# Shaping a minibinder against a bacterial DUF432 protein

The binder covers a patch of a bacterial DUF432 domain-containing protein where a strand runs into a loop. The strand offers a lysine followed by hydrophobic side chains, while the loop presents a glycine, two prolines, a threonine and two glutamates.

Target sequence: MAELYGIYNSEIVVELENGKTFDFRVLDNRYLVEPIKGGLFNIRCEDREIFDVIVSHSNKARILIKPRALDIPVLTRLSREVVISEKGRVSGYCKVPISIAMYVMLGNDRYLVDEIKPELRKLLYGPPTEEGEIVYLYNSDWQTEPFDELSSFEAMMLTEIQNTQSIPSKFSCFKMVPAHIQFYLKEETVYTNRTKIVLAKGEECEIEYTPDPSVVGGELIEDMQEKPVKAMITNSFKLNIGKAKE

Starting minibinder, 94 residues: SNEMLDEIIDMIEDLQDDLDERYETDEAPERFFSKHAKFVRAVKKYLKKNKLKINVSPFKNKSVGTPEEQEEFLEDVMEQLIEKTEEKEEKESS

Backbone model:
Amino acid sequence: MAELYGIYNSEIVVELENGKTFDFRVLDNRYLVEPIKGGLFNIRCEDREIFDVIVSHSNKARILIKPRALDIPVLTRLSREVVISEKGRVSGYCKVPISIAMYVMLGNDRYLVDEIKPELRKLLYGPPTEEGEIVYLYNSDWQTEPFDELSSFEAMMLTEIQNTQSIPSKFSCFKMVPAHIQFYLKEETVYTNRTKIVLAKGEECEIEYTPDPSVVGGELIEDMQEKPVKAMITNSFKLNIGKAKE
Amino acid sequence: SNEMLDEIIDMIEDLQDDLDERYETDEAPERFFSKHAKFVRAVKKYLKKNKLKINVSPFKNKSVGTPEEQEEFLEDVMEQLIEKTEEKEEKESS
């Protein structure tokens, strides 16, 4: 029977013995670790081979399971419009889609060997007069309290929406750049860094990715490629381009 | 004959065929995305070469990802290209 492992910042250690296979599960996927010879092994996911040969110096295979940001931007559409008064601001939570990545450790080096992605629709974002940008489409609720439940492919983001205009504004969508997201773990829930969205004239909007966690006491999950820089990171988007068709 | 305009019209018709097959959702196939980029380039090249202008201001602030918006844009572009080309040819032949 394969052992079921958690998907949030977990480590699996396999003792490599000739003629013995080890299997485990991540979500609905069953992985098989097969020793080859002398510290070499491969990893398979059911019928497909995902990693041929890995050299181990400790007679052990070390496998890390971590959340991972998606590979292209995400256009998030809110289930309901949020109305922000003139010069007003509001904070709340929304859901961020994520994937689950499997890494193999070779000494101090880490290699991505598999990624379990949610199935998301794609959209050509941008005005039709331009070539456009391929993005994922994700629908999320918005609420002032944390969500009680998330799927295994979701992280929780605390964001502040600020209306800098002298008239009320409606907010219903934003474009998020996954490269600027960091992950934190608390009590089996994955959180992102906090964001700040600024609504300006002409439906011009900016999202800022702050270094602060979306939860007090969250433990930063190590990014295999990058760590957050101290400087603020931002990107722009337009509300009217991202709105759902009425 | 105007070979560039005919090629652009063919591109529009090809894009429209994909819309009919794929637009029950907000998602378009990646094949459509590549065709759209080529179409945009072809139109810009045609306008520059023939010193023509069309008005696309109504569409600069619209999403590309909905089938209705894309169909409206394609039809408007085709109509304008044909009209401006005919006006130019009429003036040059008179």
């Amino acid at each position: 029977m394969a052992e079921l492992y958690g998907i949030y910042n977990s480590e699996i250690v396999v003792e490599l013995e000739n003629g013995k296979t080890f299997d485990f599960r991540v979500l609905d996927n069953r992985y098989l670790v097969e020793p080859i010879k002398g510290g070499l092994f491969n990893i398979r996911c059911e019928d497909r081979e995902i990693f041929d040969v890995i050299v181990s110096h400790s007679n052990k295979a070390r496998i890390l399971i971590k959340p991972r940001a998606l590979d292209i931007p995400v256009l998030t559409r809110l289930s309901r419009e949020v109305v922000i008064s003139e010069k007003g601001r509001v904070s709340g939570y929304c859901k961020v889609p994520i994937s689950i990545a499997m890494y193999v450790m070779l000494g101090n080096d880490r290699y991505l060997v598999d990624e379990i992605k949610p199935e998301l629709r794609k959209l050509l974002y941008g005005p039709p007069t331009e070539e456009g940008e391929i993005v994922y489409l994700y629908n999320s609720d918005w609420q002032t309290e944390p969500f009680d439940e998330l799927s295994s492919f979701e992280a929780m983001m605390l964001t502040e929406i600020q209306n800098t205009q002298s008239i009320p504004s409606k907010f219903s969508c934003f474009k998020m750049v996954p490269a600027h997201i960091q992950f934190y773990l608390k009590e089996e829930t994955v959180y992102t860094n906090r964001t700040k969205i600024v609504l300006a004239k002409g439906e011009e909007c900016e999202i800022e990715y702050t270094p602060d966690p979306s939860v007090v006491g969250g433990e930063l999950i190590e990014d295999m490629q990058e760590k957050p820089v101290k400087a603020m990171i931002t990107n722009s988007f337009k509300l009217n381009i991202g709105k759902a068709k009425e | 004959s105007n070979e560039m305009l005919d090629e652009i019209i063919d591109m529009i018709e090809d894009l429209q065929d994909d819309l009919d097959e794929r637009y029950e959702t907000d998602e378009a196939p990646e094949r459509f995305f590549s065709k759209h980029a080529k179409f945009v380039r072809a139109v810009k090249k045609y306008l520059k070469k023939n010193k023509l202008k069309i008005n696309v201001s109504p569409f600069k602030n619209k999403s590309v990802g909905t089938p209705e918006e894309q169909e409206e844009f394609l039809e408007d572009v085709m109509e304008q290209l044909i009209e401006k080309t005919e006006e130019k040819e009429e003036k040059e032949s008179s």

Every structure here is computer-generated, and every effect on binding is a prediction drawn from those structures, not a measurement. Each mutant is built on the current lead, the best design so far, and compared with it. Substituted residues always belong to the binder, and residues numbered above 94 always belong to the target.

## Helix 2 and its flanking loops

The first mutant has glutamine in place of Glu27, tyrosine in place of Lys44 and methionine in place of Asn61. Lys44 forms a salt bridge with target Glu130, Asn61 grazes Lys238, and Glu27 has no regular partner. The modelled interaction gets much weaker, and no reliable bound arrangement emerges. Losing the charge pair may contribute, although the three substitutions cannot be separated.

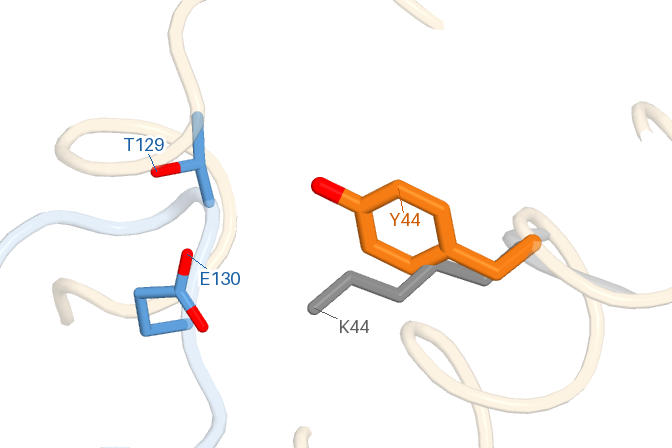
Tyrosine in place of Lys44, overlaid on the lead's pose near target Thr129 and Glu130, with the old side chain gray, the new one orange and the target blue. The close-ups each come from a single predicted structure, whose polar contacts are dashed; a bond that most other predictions lack is treated as absent in the text.

Next come tyrosine in place of Asp26, aspartate in place of Ala28 and tyrosine in place of Phe33. Asp26 brushes target Lys122, Ala28 makes no lasting contact, and Phe33 lies against Lys122, Leu123, Leu124 and Ile134. This mutant falls far behind in the prediction and cannot be placed with confidence. One possible cost is bringing a hydroxyl onto a largely hydrophobic patch.

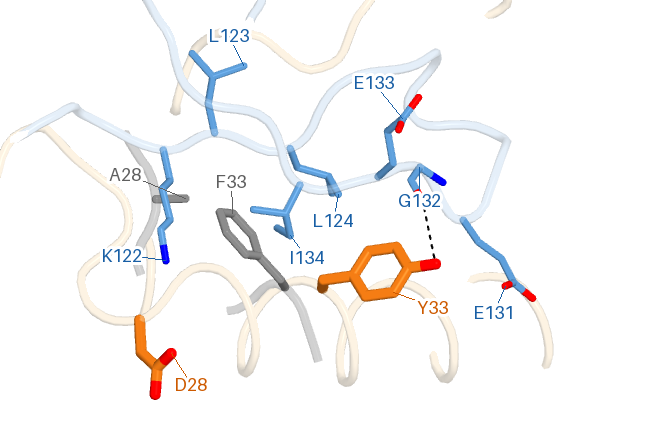
Tyrosine in place of Phe33 and aspartate in place of Ala28, with target Lys122, Leu123, Leu124 and Ile134.

Tyrosine in place of Phe59 alters a loop residue resting on target Pro128. The substitution is predicted to improve binding, and this mutant becomes the current lead. Tyr59 only skims Pro127, Pro128 and Thr129, so its own contacts do not explain the gain. The loop may settle differently: binder Ser63 now makes a backbone hydrogen bond with target Gly126, while binder Gly65 gives up its bond to Leu124.

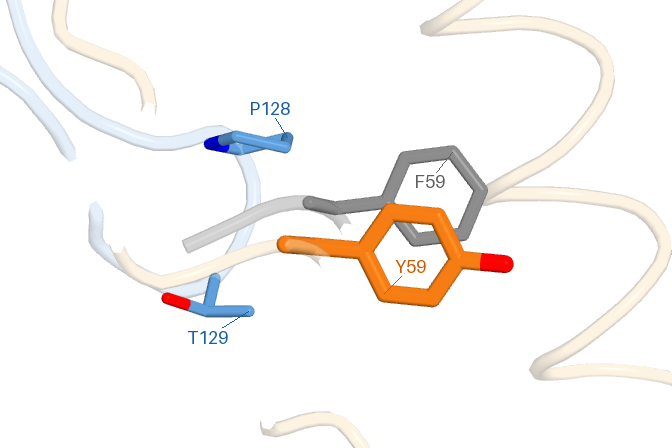
Tyrosine in place of Phe59, beside target Pro128 and Thr129.

With Tyr59 carried forward, a mutant takes asparagine in place of Ala37, histidine in place of Lys60 and glycine in place of Thr66. Ala37 sits against target Glu131, Lys60 lightly meets Pro127 and Thr129, and Thr66 has no consistent contact. Predicted binding drops sharply. Asn37 still meets Glu131 and hydrogen-bonds to the Gly132 backbone, while His60 grazes Glu203, Lys238 and Leu239. However, the binder shifts, and its His36 loses both its packing against Pro128 and Glu131 and its bond to the Glu130 backbone. Those losses probably outweigh the new bond.

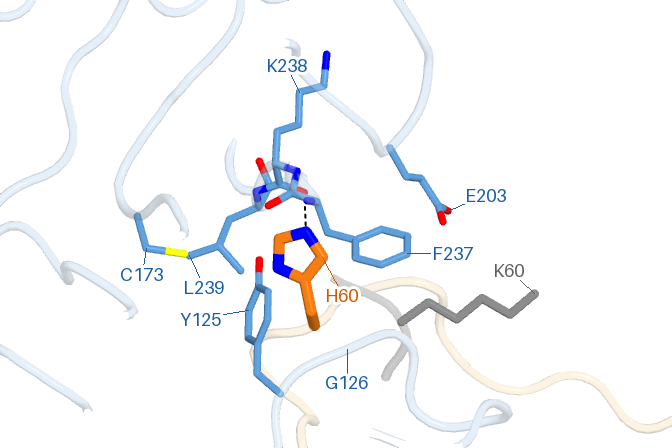
Histidine in place of Lys60 near target Glu203, Lys238 and Leu239, with the old binder overlaid on the new pose.

Another mutant combines histidine in place of Ala37, threonine in place of Val40 and tryptophan in place of Ser63. Ala37 meets target Glu131, Val40 spans Thr129 to Glu131, and Ser63 leans on Tyr125 while bonding to Gly126. The combination is predicted to impair binding severely, leaving no trustworthy pose. The two new rings may be too bulky for sites that held small residues.

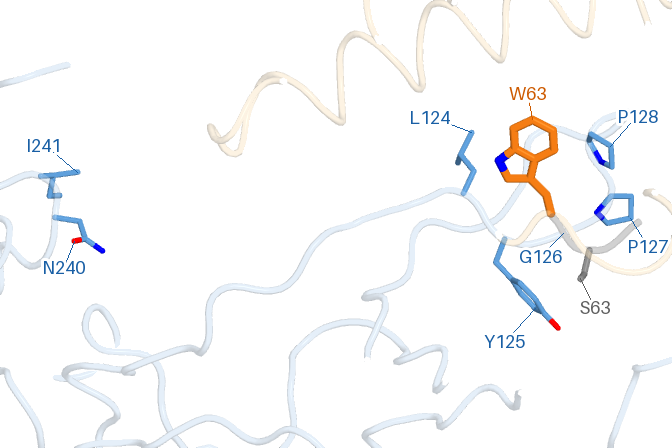
Tryptophan in place of Ser63, with target Tyr125, Gly126 and Ile241.

Valine in place of Lys62 changes a residue in faint contact with target Gly126 and Pro127. The modelled interaction gets weaker. Val62 brushes only Pro127, and binder Val40 loses touch with Glu131. Valine branches close to the backbone, which might alter the loop's shape and nudge helix 2.

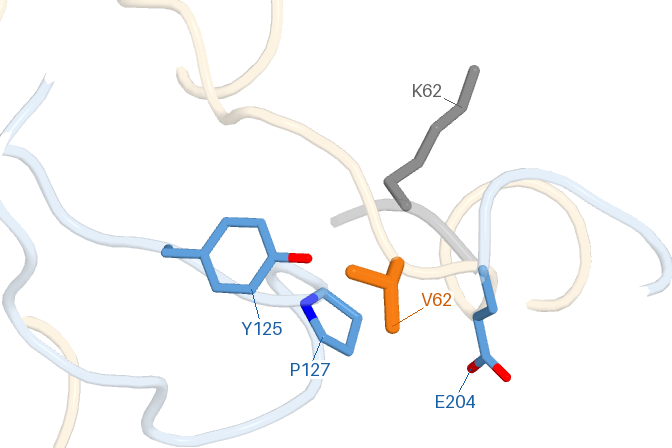
Valine in place of Lys62, near target Tyr125, Pro127 and Glu204.

## Around target Arg121 and Lys122

Tryptophan in place of Thr25 arrives with aspartate in place of Glu30 and asparagine in place of Val40. Thr25 just reaches target Arg121, Glu30 forms a salt bridge with Lys122, and Val40 covers Thr129 to Glu131. The prediction puts this mutant far behind, with its position unresolved. Aspartate keeps the charge but may be too short for the bridge, and polar asparagine may pack less well than valine.

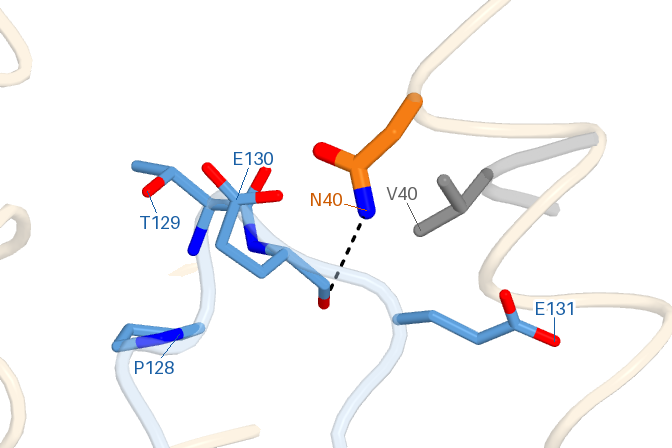
Asparagine in place of Val40, beside target Pro128, Thr129, Glu130 and Glu131.

In the loop before helix 2, a mutant carries aspartate in place of Tyr23, glutamate in place of Asp26 and tryptophan in place of Pro29. Tyr23 and Asp26 graze target Arg121 in the current lead, and Pro29 rests on Lys122. Binding is expected to suffer greatly, and the model offers no dependable contacts. Proline's rigidity may help position the start of the helix.

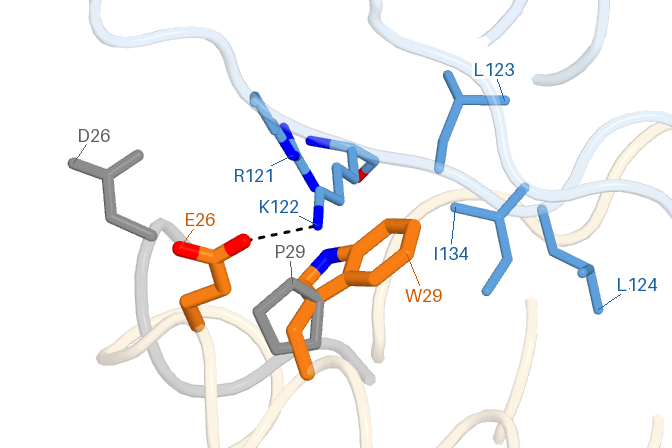
Tryptophan in place of Pro29 and glutamate in place of Asp26, near target Arg121 and Lys122.

## Around target Pro128 and the interface rim

The next substitutions are glutamine in place of Glu24, leucine in place of Asn61 and leucine in place of Phe73. Glu24 and Asn61 brush target Arg121 and Lys238 respectively, while Phe73, on helix 3, presses against Pro128 and Thr129. The modelled interaction becomes far weaker, with no settled pose. Aromatic rings stack well on proline, so replacing Phe73 is a plausible cause.

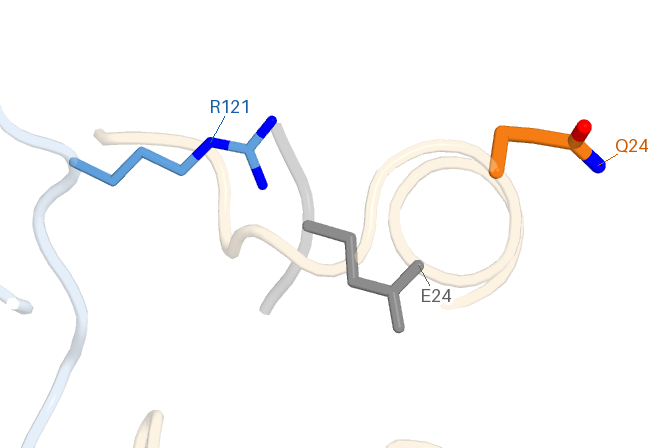
Glutamine in place of Glu24, overlaid on the lead's pose near target Arg121.

Tyrosine in place of Gly65 adds a ring at a loop position with no stable contact in the current lead. Predicted binding is essentially unchanged, and the lead keeps its glycine. Tyr65 does reach target Pro128, but the extra packing may be offset by lost backbone freedom.

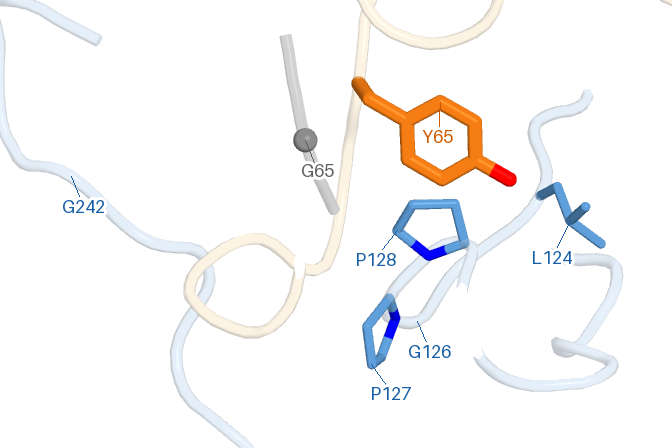
Tyrosine in place of Gly65, with target Leu124, Gly126, Pro127 and Pro128.

Leucine in place of Arg22 is joined by glutamine in place of Glu24 and arginine in place of Phe73. Arg22, on helix 1, lies along target Leu124, Glu24 skims Arg121, and Phe73 covers Pro128 and Thr129. This mutant comes out far behind in the prediction, without a credible placement. A flexible, charged side chain may be a poor stand-in for the phenyl ring.

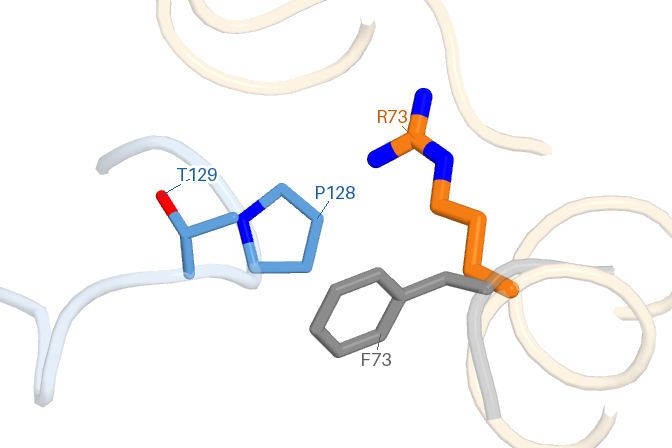
Arginine in place of Phe73, overlaid on the lead's pose beside target Pro128 and Thr129.

A further mutant has tyrosine in place of Glu24, lysine in place of Arg41 and methionine in place of Phe73. Glu24 and Phe73 have the partners just described, and Arg41 lies against target Glu131 in a salt bridge. The set is predicted to impair binding heavily, and its geometry is uncertain. Lysine preserves charge and methionine hydrophobicity, so shape may matter too, though Tyr24 could also be responsible.

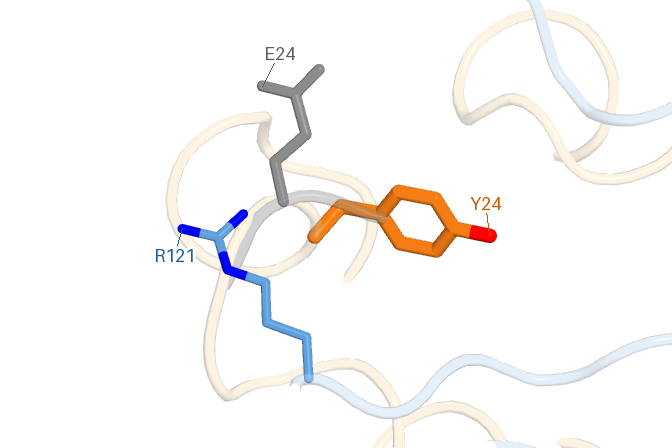
Tyrosine in place of Glu24, overlaid on the lead's pose near target Arg121.

## Along target Leu124, Tyr125 and the acidic loop

Isoleucine in place of Phe33 changes the helix 2 residue that now contacts target Leu124 and Ile134. The modelled interaction weakens drastically, and no convincing complex forms. Both side chains are hydrophobic, so a likelier problem is isoleucine's branching beside the backbone, which may fit this helical site poorly.

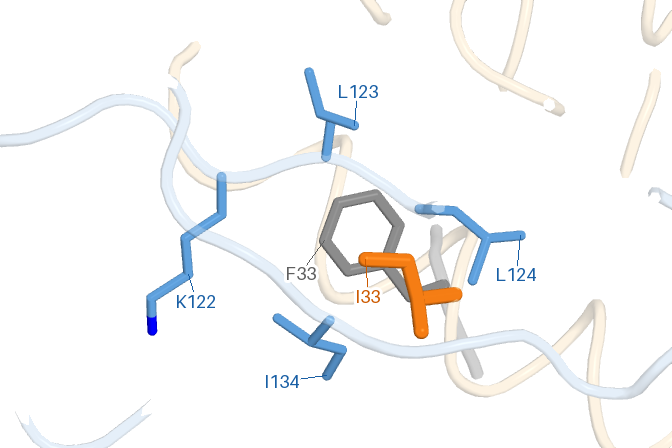
Isoleucine in place of Phe33, with target Lys122, Leu123, Leu124 and Ile134.

Arginine in place of His36 comes with lysine in place of Val64 and tyrosine in place of Phe73. His36 nestles among target Leu124, Pro128 and Glu131, hydrogen-bonding to the backbone of Pro128 and Glu130. Val64 meets Leu123, Tyr125 and Ile241, and Phe73 meets Pro128 and Thr129. Predicted binding is much poorer, with no clear pose to inspect. Arginine may be unable to reproduce histidine's compact bonding, and the other substitutions add polarity at packing sites.

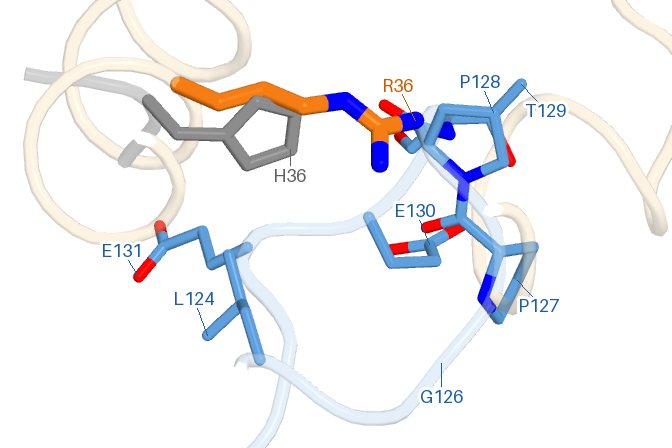
Arginine in place of His36, overlaid on the lead's pose among target Leu124, Pro128, Glu130 and Glu131.

Alanine in place of Phe33 comes with glycine in place of Ser63 and tyrosine in place of Gly65. Phe33 contacts target Leu124 and Ile134, Ser63 touches Tyr125 and bonds to Gly126, and Gly65 lacks a steady partner. This mutant comes out far ahead in the prediction and becomes the current lead. Ala33 still meets Leu124 and Ile134, Gly63 keeps the backbone bond but not the Tyr125 contact, and Tyr65 rests on Pro128.

Small, helix-favoring alanine may fit where isoleucine does not, and Gly63 may give the loop freedom to accommodate Tyr65. No single substitution can take the credit, and Tyr65 alone makes little predicted difference.

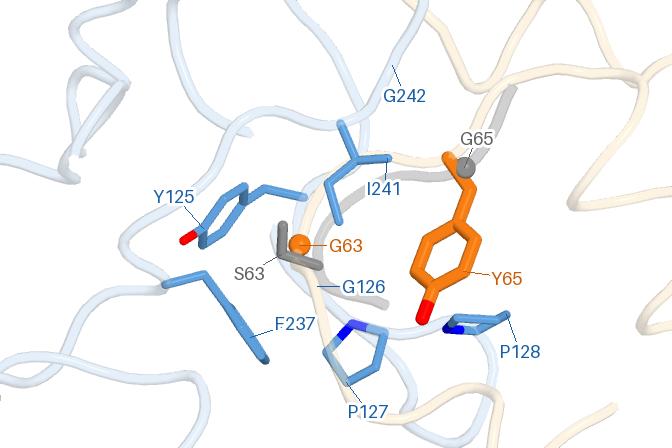
Glycine in place of Ser63 and tyrosine in place of Gly65, with target Tyr125, Gly126 and Pro128.

On this lead, a mutant introduces leucine in place of Arg22, tryptophan in place of Val40 and glutamate in place of Val64. Arg22 lies on target Leu124 and bonds to the Gly126 backbone, Val40 spans Thr129 to Glu131, and Val64 touches Tyr125. The modelled interaction gets far weaker, and the binder's placement is unreliable. A lost hydrogen bond, crowding and a charge at a packing site could each contribute.

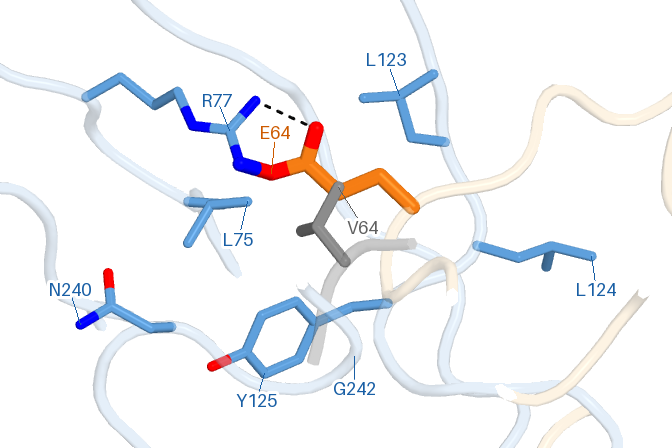
Glutamate in place of Val64, near target Leu123, Leu124 and Tyr125.

Glutamine in place of Val40 is combined with histidine in place of Arg41 and serine in place of Asn61. Val40 sits on the target's acidic loop, Arg41 pairs with Glu131, and Asn61 now contacts Glu203. The mutant trails by a wide margin in the prediction. Gln40 only skims Thr129 to Glu131, while His41 and Ser61 hold no lasting contacts. The binder shifts, bringing its Arg22 onto Ile134, Tyr23 onto Lys122 and Ala33 onto Glu131. Meanwhile, Ala33 leaves Leu124, and Lys122 loses both Pro29 and the Glu30 salt bridge. A looser hold on the acidic loop may therefore unsettle the whole helix.

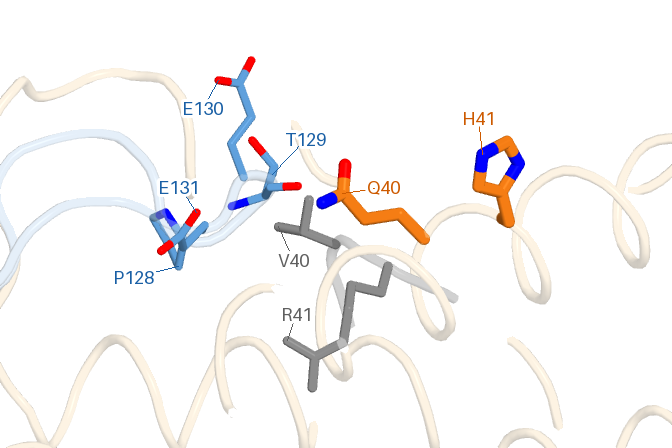
Glutamine in place of Val40 and histidine in place of Arg41, beside target Thr129, Glu130 and Glu131.

## The whole interface

The best design in the series carries Ala33, Tyr59, Gly63 and Tyr65. It comes out far ahead of the start in the prediction, with a confidently modelled interface.

Its sequence: SNEMLDEIIDMIEDLQDDLDERYETDEAPERFASKHAKFVRAVKKYLKKNKLKINVSPYKNKGVYTPEEQEEFLEDVMEQLIEKTEEKEEKESS

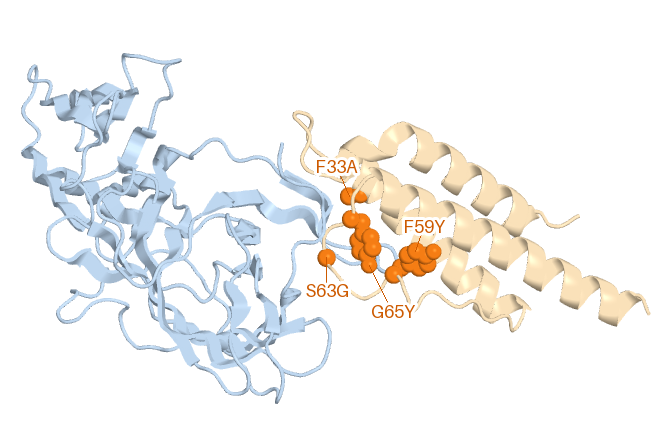
The final complex, with the target pale blue, the binder pale orange and the side chains that differ from the start shown as orange spheres.

The predictions favor a helix held by complementary charges, with binder Glu30 facing target Lys122, and binder Arg41 and Lys44 facing Glu131 and Glu130. Between them, they favor compact side chains: Ala33 on Leu124 and Ile134, Ala37 and Val40 against the acidic loop, and His36 bonding to that loop's backbone. Binder Arg22 adds packing on Leu124 and a hydrogen bond to Gly126.

Around target Pro128, the favored binder is aromatic, with Phe73 and Tyr65 against the proline and Tyr59 close by. Its Gly63 pairs with the backbone of Gly126, and its hydrophobic Val64 rests on Tyr125.

The predictions argue most directly against isoleucine at binder position 33 and valine at 62. Less certainly, because the evidence comes from combined substitutions, they also disfavor disturbing the salt bridges, replacing His36 or Phe73, placing a charge at 64, or putting bulky or polar side chains at 37 and 40.